Q: The target is a SWIM-type domain-containing protein from Gammaproteobacteria: MDNDAFRSTYRAVNERFCPYEKSILTNSCGCALARKFCIAEREGVQCSDEAAQTTCLHLLDLLRQQARFALKSTDTQSALPHAKAMRVQVGGLRGIRAALAPEQPVPSHVDDIRATILAAIEAFGSLEQLPFQLVMQQIAAYQGRKRIRRGGK

The starting binder is a nanobody, numbered sequentially: QVQLVESGGGSVQAGGSLRLSCAASGKTSSIRYIGWFRQAPGKEREGVAALSTVLGDTYYADSVKGRFTVSLDNAKNTVYLQMNSLKPEDTALYYCAAALRYRRFILTEEQYDYWGQGTQVTVSA

Modelled complex:
């Protein structure tokens, strides 16, 4: 296995990384623009559209800023731990779905990130105009890797 | 653009069930919601139920929650309204409608761009 070939291939396919890569790889959400790949036991997700990637990055930046205030995290210096990053990513998408359909059960799996973000922009006018109080409630309530106990509350 | 055809209306006694169909044709990929509305004689048309055709979310008026269910058959571009436990108050001309944009308050007729001709539902006591 050629290390230079591996690095070159990884950089080529990871040039336009999916900001939701971890959430997609853990099957917590999906996206119509996601392209999964695997190189030497290493999984990755590429976004097939540059404008869509930029929009996802912008949304996550907004959610992280809002989550920092709402969650009162004291662990501001650590890299976004996997559990905390998943909370913002998946909880944020669940919050957007809750805002779009307030009387519906919030889906545990958001099947299409792209469609969800487009719907939010159309319904609210912009990502900045999301009802962040509602979205933060879903981020705070998110239990990502929790083992599902039958009958659990 | 988009054409909508309702079917499945008819007469039934109170407590009965009916299933309405809304078949969509034309530029169906542009549709964001299919909604069901109804108009009783002498009354304003009111929203009954709706479905996001892409996201799968459903919406119900309070008067029909727990009794009516919307569903989608993607292969046939058809949305169904299953109406159970029907009451005489449900008697109306039922319309389906299509919205081309995501909006809040989707049970409001102003959000809908295309309309079907309607199908009559009559519920006798």

A: All structures and binding effects here come from computation, not laboratory measurement.

Q: Is the D57S variant predicted to bind more tightly than the starting design, our first reference?

A: No, less tightly. In CDR2, D57 forms a salt bridge with target R97 and rests against target A101. Serine gives no reliable pose, probably because it lacks the charge to hold that arginine.

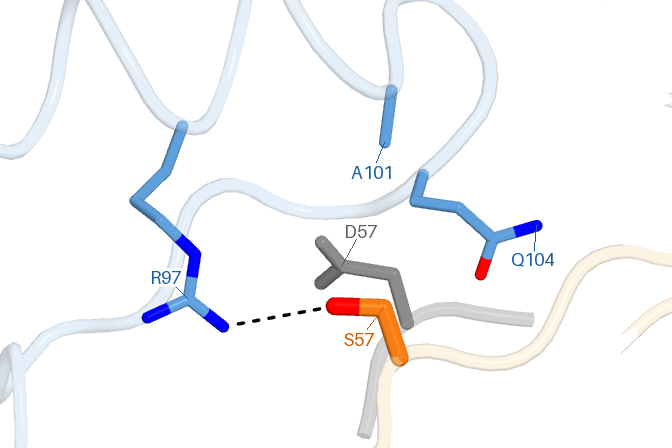
D57S beside target R97, A101 and Q104, with the old side chain gray, the new one orange and target residues blue. Only one of the repeated predictions is pictured each time, with dashes for its possible hydrogen bonds; some don't hold up in repeat predictions, and the text doesn't count them.

Q: Does I106S push predicted affinity up or down?

A: Up, by a lot. Neither side chain at this CDR3 position touches the target consistently, so the effect seems indirect. The binder shifts, trading some CDR2 contacts for a hold by F105, which packs against target A101 and pairs backbones with target L100. This becomes the reference.

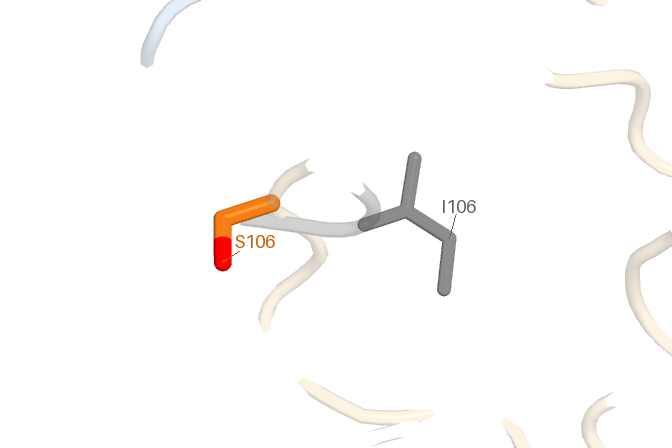
I106S, with the old binder laid onto the new pose.

Q: Does F105Y leave the target bound more firmly in the model?

A: No, far less firmly. The contacts with target L100 and A101 give way to an uncertain pose. Tyrosine adds only a hydroxyl, which suggests the spot has no room or partner for a polar tip.

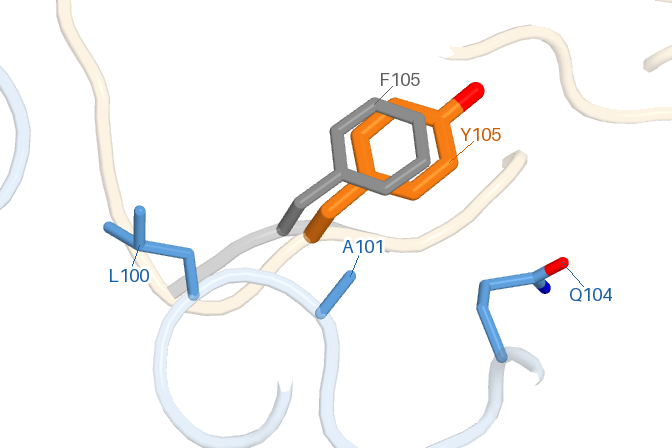
F105Y with target L100, A101 and Q104.

Q: Characterise the predicted outcome of R104I.

A: Improved binding. This CDR3 arginine lies against target P102, while isoleucine reaches both P102 and F124. An uncharged, branched side chain plausibly suits those nonpolar rings better. The reference now carries I106S and R104I.

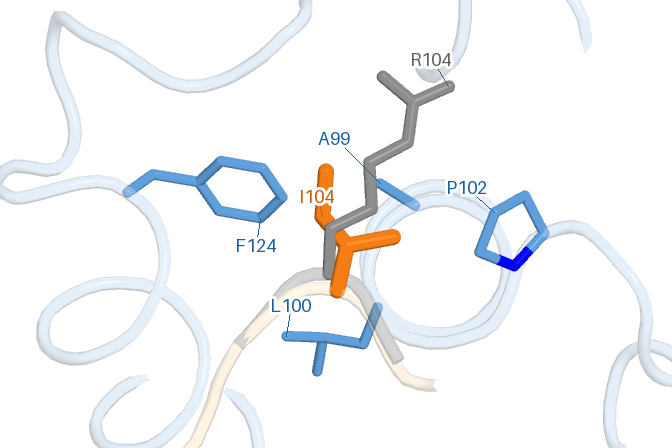
R104I with target A99, L100, P102 and F124.

Q: How does I104M change the expected affinity?

A: It probably lowers it. Methionine keeps target P102 but loses F124. Being hydrophobic is apparently not enough, and isoleucine's compact shape may matter.

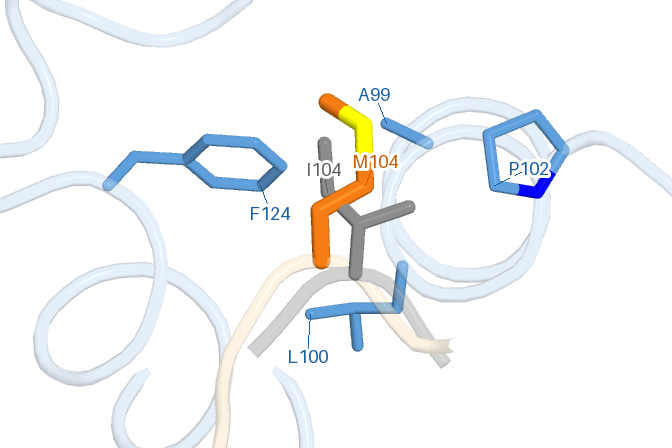
I104M with target A99, L100, P102 and F124.

Q: Is Y59K predicted to bind more tightly than the reference?

A: No, about as tightly. In CDR2, Y59 sits against target A101 and Q104. Lysine keeps Q104 and swaps A101 for a salt bridge with target E103, seemingly an even trade. Tyrosine stays.

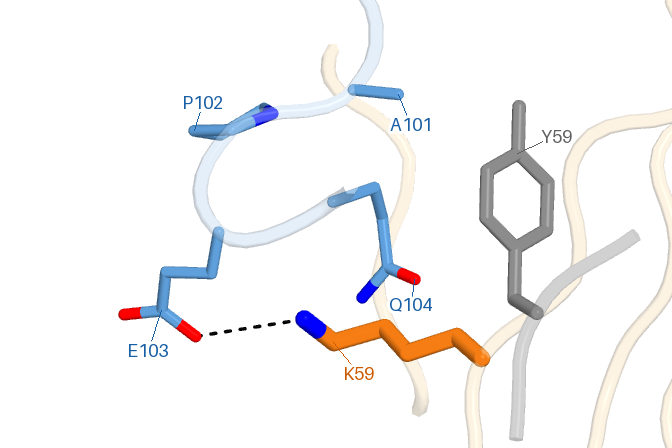
Y59K with target A101, P102, E103 and Q104.

Q: Which way does L55I move the computed affinity?

A: Sharply down. In CDR2, L55 packs against target R97 and A115. Isoleucine, which branches nearer the backbone, keeps A115 but touches A119 instead of R97. Binder Y102 also loses its backbone hydrogen bond to target E122, so the change in shape seems to disturb CDR3 too.

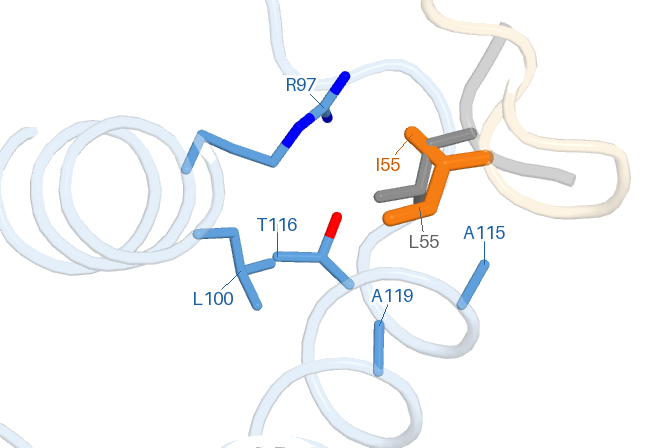
L55I with target R97, L100, A115, T116 and A119.

Q: I'm curious whether R103N gives a firmer modelled hold.

A: No, a much weaker one. Arginine and asparagine both only graze the target, but the binder moves. S106 gains hydrogen bonds to target E103, while binder I104 leaves target P102 and F124, and Y102 loses its bond to target E122. The arginine may help position CDR3.

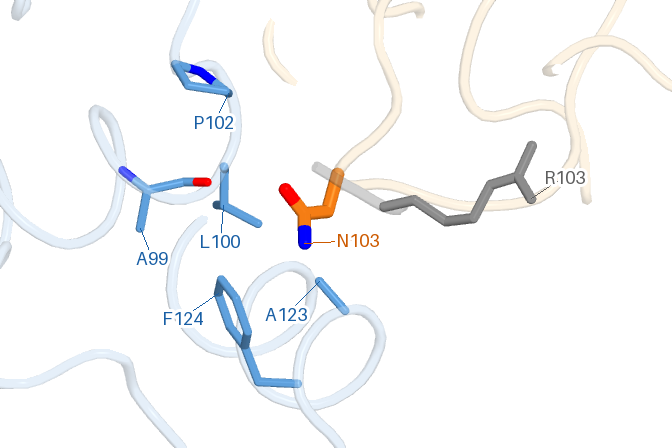
R103N with target A99, L100, P102, A123 and F124.

Q: Characterise the predicted outcome of R103H.

A: Impaired binding, though less so than with asparagine. Histidine brushes target L100 and A123 just as arginine does, and binder F105 loses a contact with target Q104. The contacts leave the preference for arginine largely unexplained.

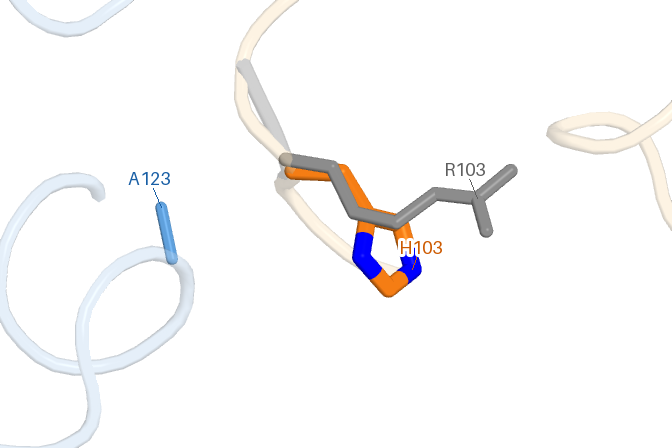
R103H with target A123.

Q: What does F105L do to expected affinity?

A: It probably lowers it. Leucine keeps the backbone bond to target L100 and the packing on A101, but misses target Q104, and CDR2's contacts rearrange. It may be too small to cover the same surface as the ring.

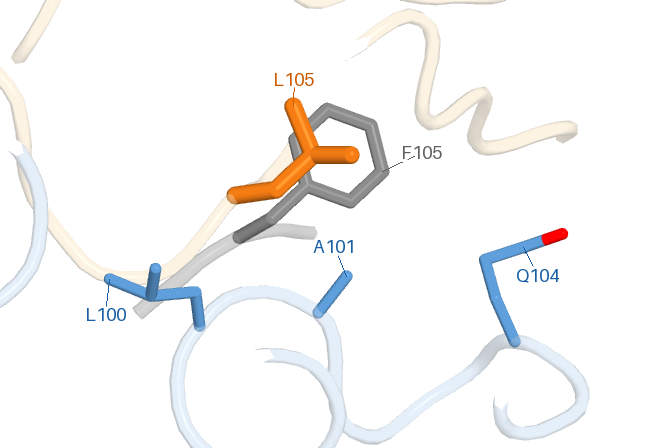
F105L with target L100, A101 and Q104.

Q: Is L55Y predicted to bind more tightly than the reference?

A: No, far less tightly. Leucine's fit against target R97 and A115 is replaced by no dependable pose. Tyrosine is probably too bulky, and together with L55I this suggests a site particular about shape.

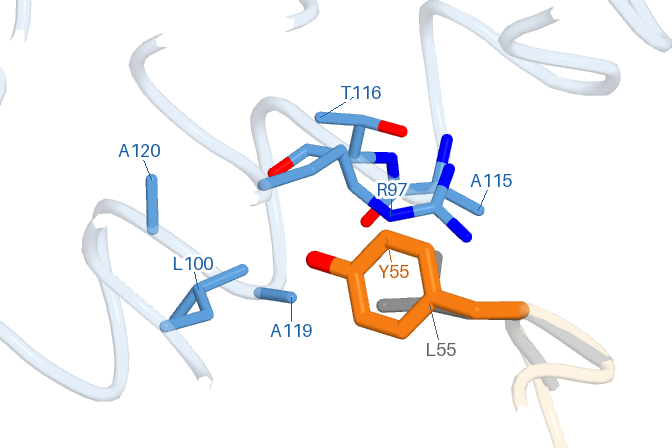
L55Y laid onto the earlier pose, with target R97, L100, A115, T116, A119 and A120.

Q: Does R32N send predicted affinity up or down?

A: Steeply down. From CDR1, R32 makes a salt bridge with target E122. Asparagine, shorter and neutral, hardly reaches that glutamate, which likely explains the drop.

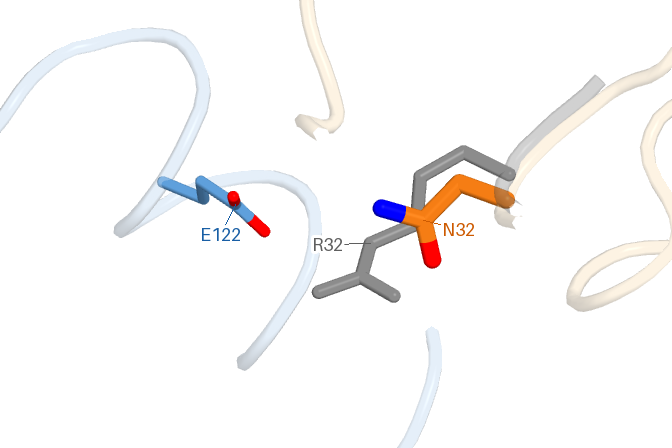
R32N with target E122.

Q: Does F105A leave the target more firmly bound in the model?

A: No, much less firmly. Alanine only skims target E103, losing the packing on A101 and Q104 and even the backbone bond to L100. The large side chain apparently keeps that backbone in place.

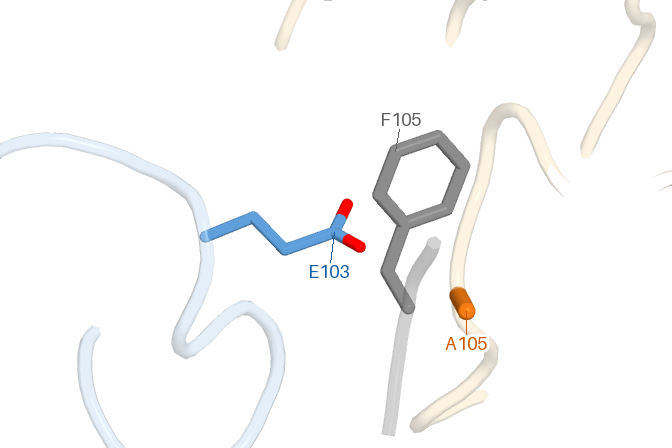
F105A with target E103, the old binder laid onto the new pose.

Q: Characterise the predicted outcome of A99P.

A: Improved binding. Neither residue makes a lasting target contact, but proline restricts the backbone and may steady CDR3. Binder Y102 gains packing on target L100, and Y59 leaves target A101 to hydrogen-bond with E103, though F105 gives up target Q104. A99P joins the reference.

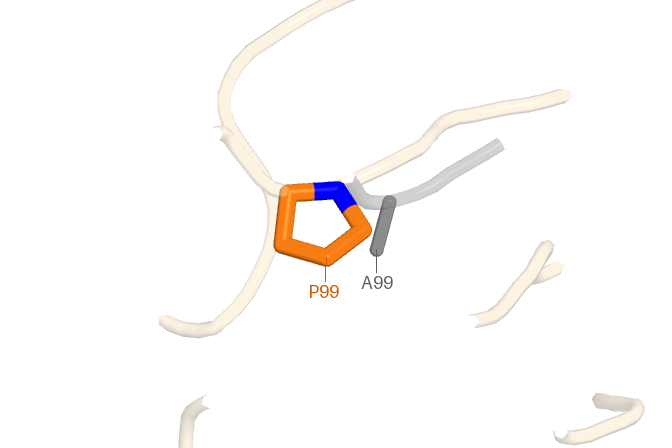
A99P in the binder.

Q: With that proline present, how does Y59K change expected affinity?

A: It probably lowers it greatly. Tyrosine now bonds to target E103 and packs against E103 and Q104, whereas lysine yields no trustworthy pose. The same mutation was neutral before A99P, so its effect appears to depend on the rest of the binder.

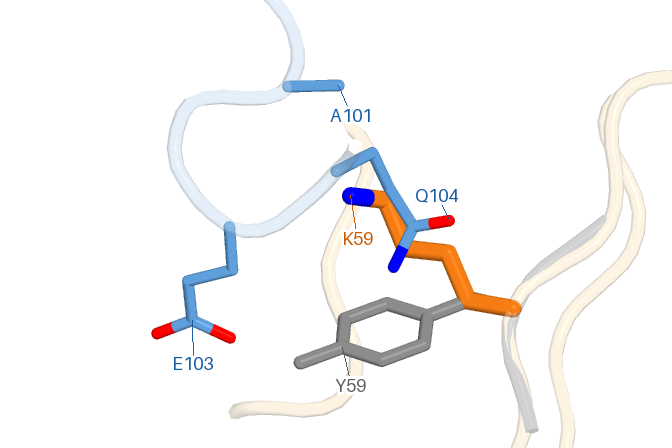
Y59K laid onto the earlier pose, with target A101, E103 and Q104.

Q: Is Y102N predicted to bind more tightly than the reference?

A: No, far less tightly. In CDR3, Y102 lies against target L100, A119 and E122, and makes backbone hydrogen bonds with E122 and A123. Asparagine barely meets the surface, and binder R101 loses its bond to target E122. New bonds to target E103 evidently cannot replace the ring's broad contact.

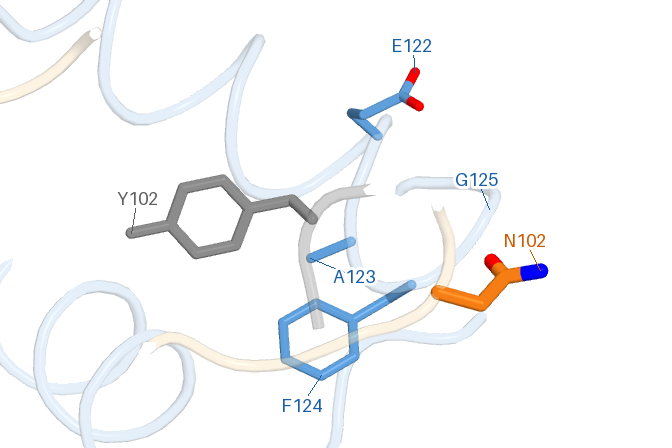
Y102N with target E122, A123, F124 and G125, the old binder laid onto the new pose.

Q: Does T58I push predicted affinity up or down?

A: Neither direction, it seems. Both side chains at this CDR2 position scarcely touch target Q104, and an added contact between binder L55 and target T116 makes no clear difference. Threonine stays.

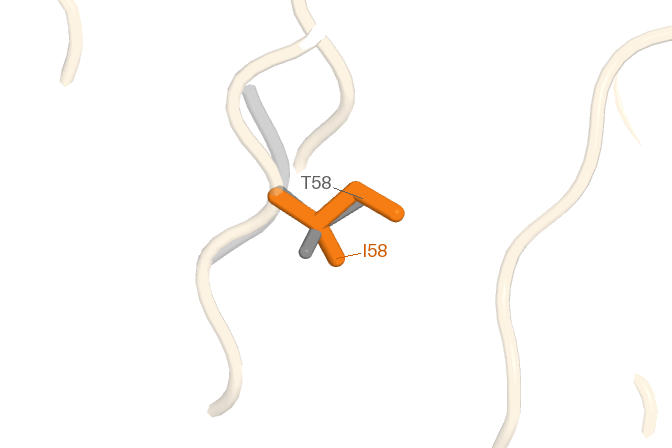
T58I in the binder.

Q: Which design comes out best overall?

A: The one combining I106S, R104I and A99P, predicted to bind far better than the start, with a confidently modelled interface: QVQLVESGGGSVQAGGSLRLSCAASGKTSSIRYIGWFRQAPGKEREGVAALSTVLGDTYYADSVKGRFTVSLDNAKNTVYLQMNSLKPEDTALYYCAAPLRYRIFSLTEEQYDYWGQGTQVTVSA

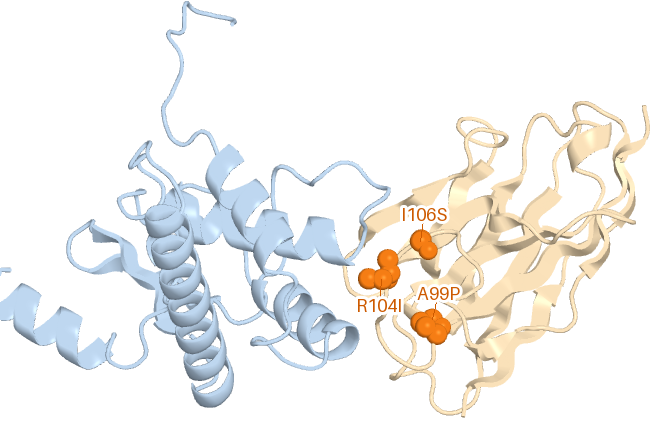
The final complex, target pale blue and binder pale orange, with mutated side chains as orange spheres.

Q: What does this target want from a binder?

A: The predictions favor a largely nonpolar CDR3 surface supported by salt bridges. Binder Y102 covers target L100, A119 and E122, I104 fits against target L100, P102 and F124, and F105 rests on target A101 while pairing backbones with L100. Target E122 takes a positive partner in binder R32, and target R97 a negative one in D57. The models also favor leucine at binder position 55, against target R97 and A115, and tyrosine at 59, against target E103 and Q104. Binder P99, S106 and R103 seem to help indirectly, perhaps by shaping CDR3.

They disfavor removing either salt bridge, shrinking the binder's rings at 102 or 105, adding a hydroxyl at 105, or replacing its R103 with asparagine or histidine. Lysine at 59 is costly once P99 is present, and even the mild swaps L55I and I104M weaken predicted binding.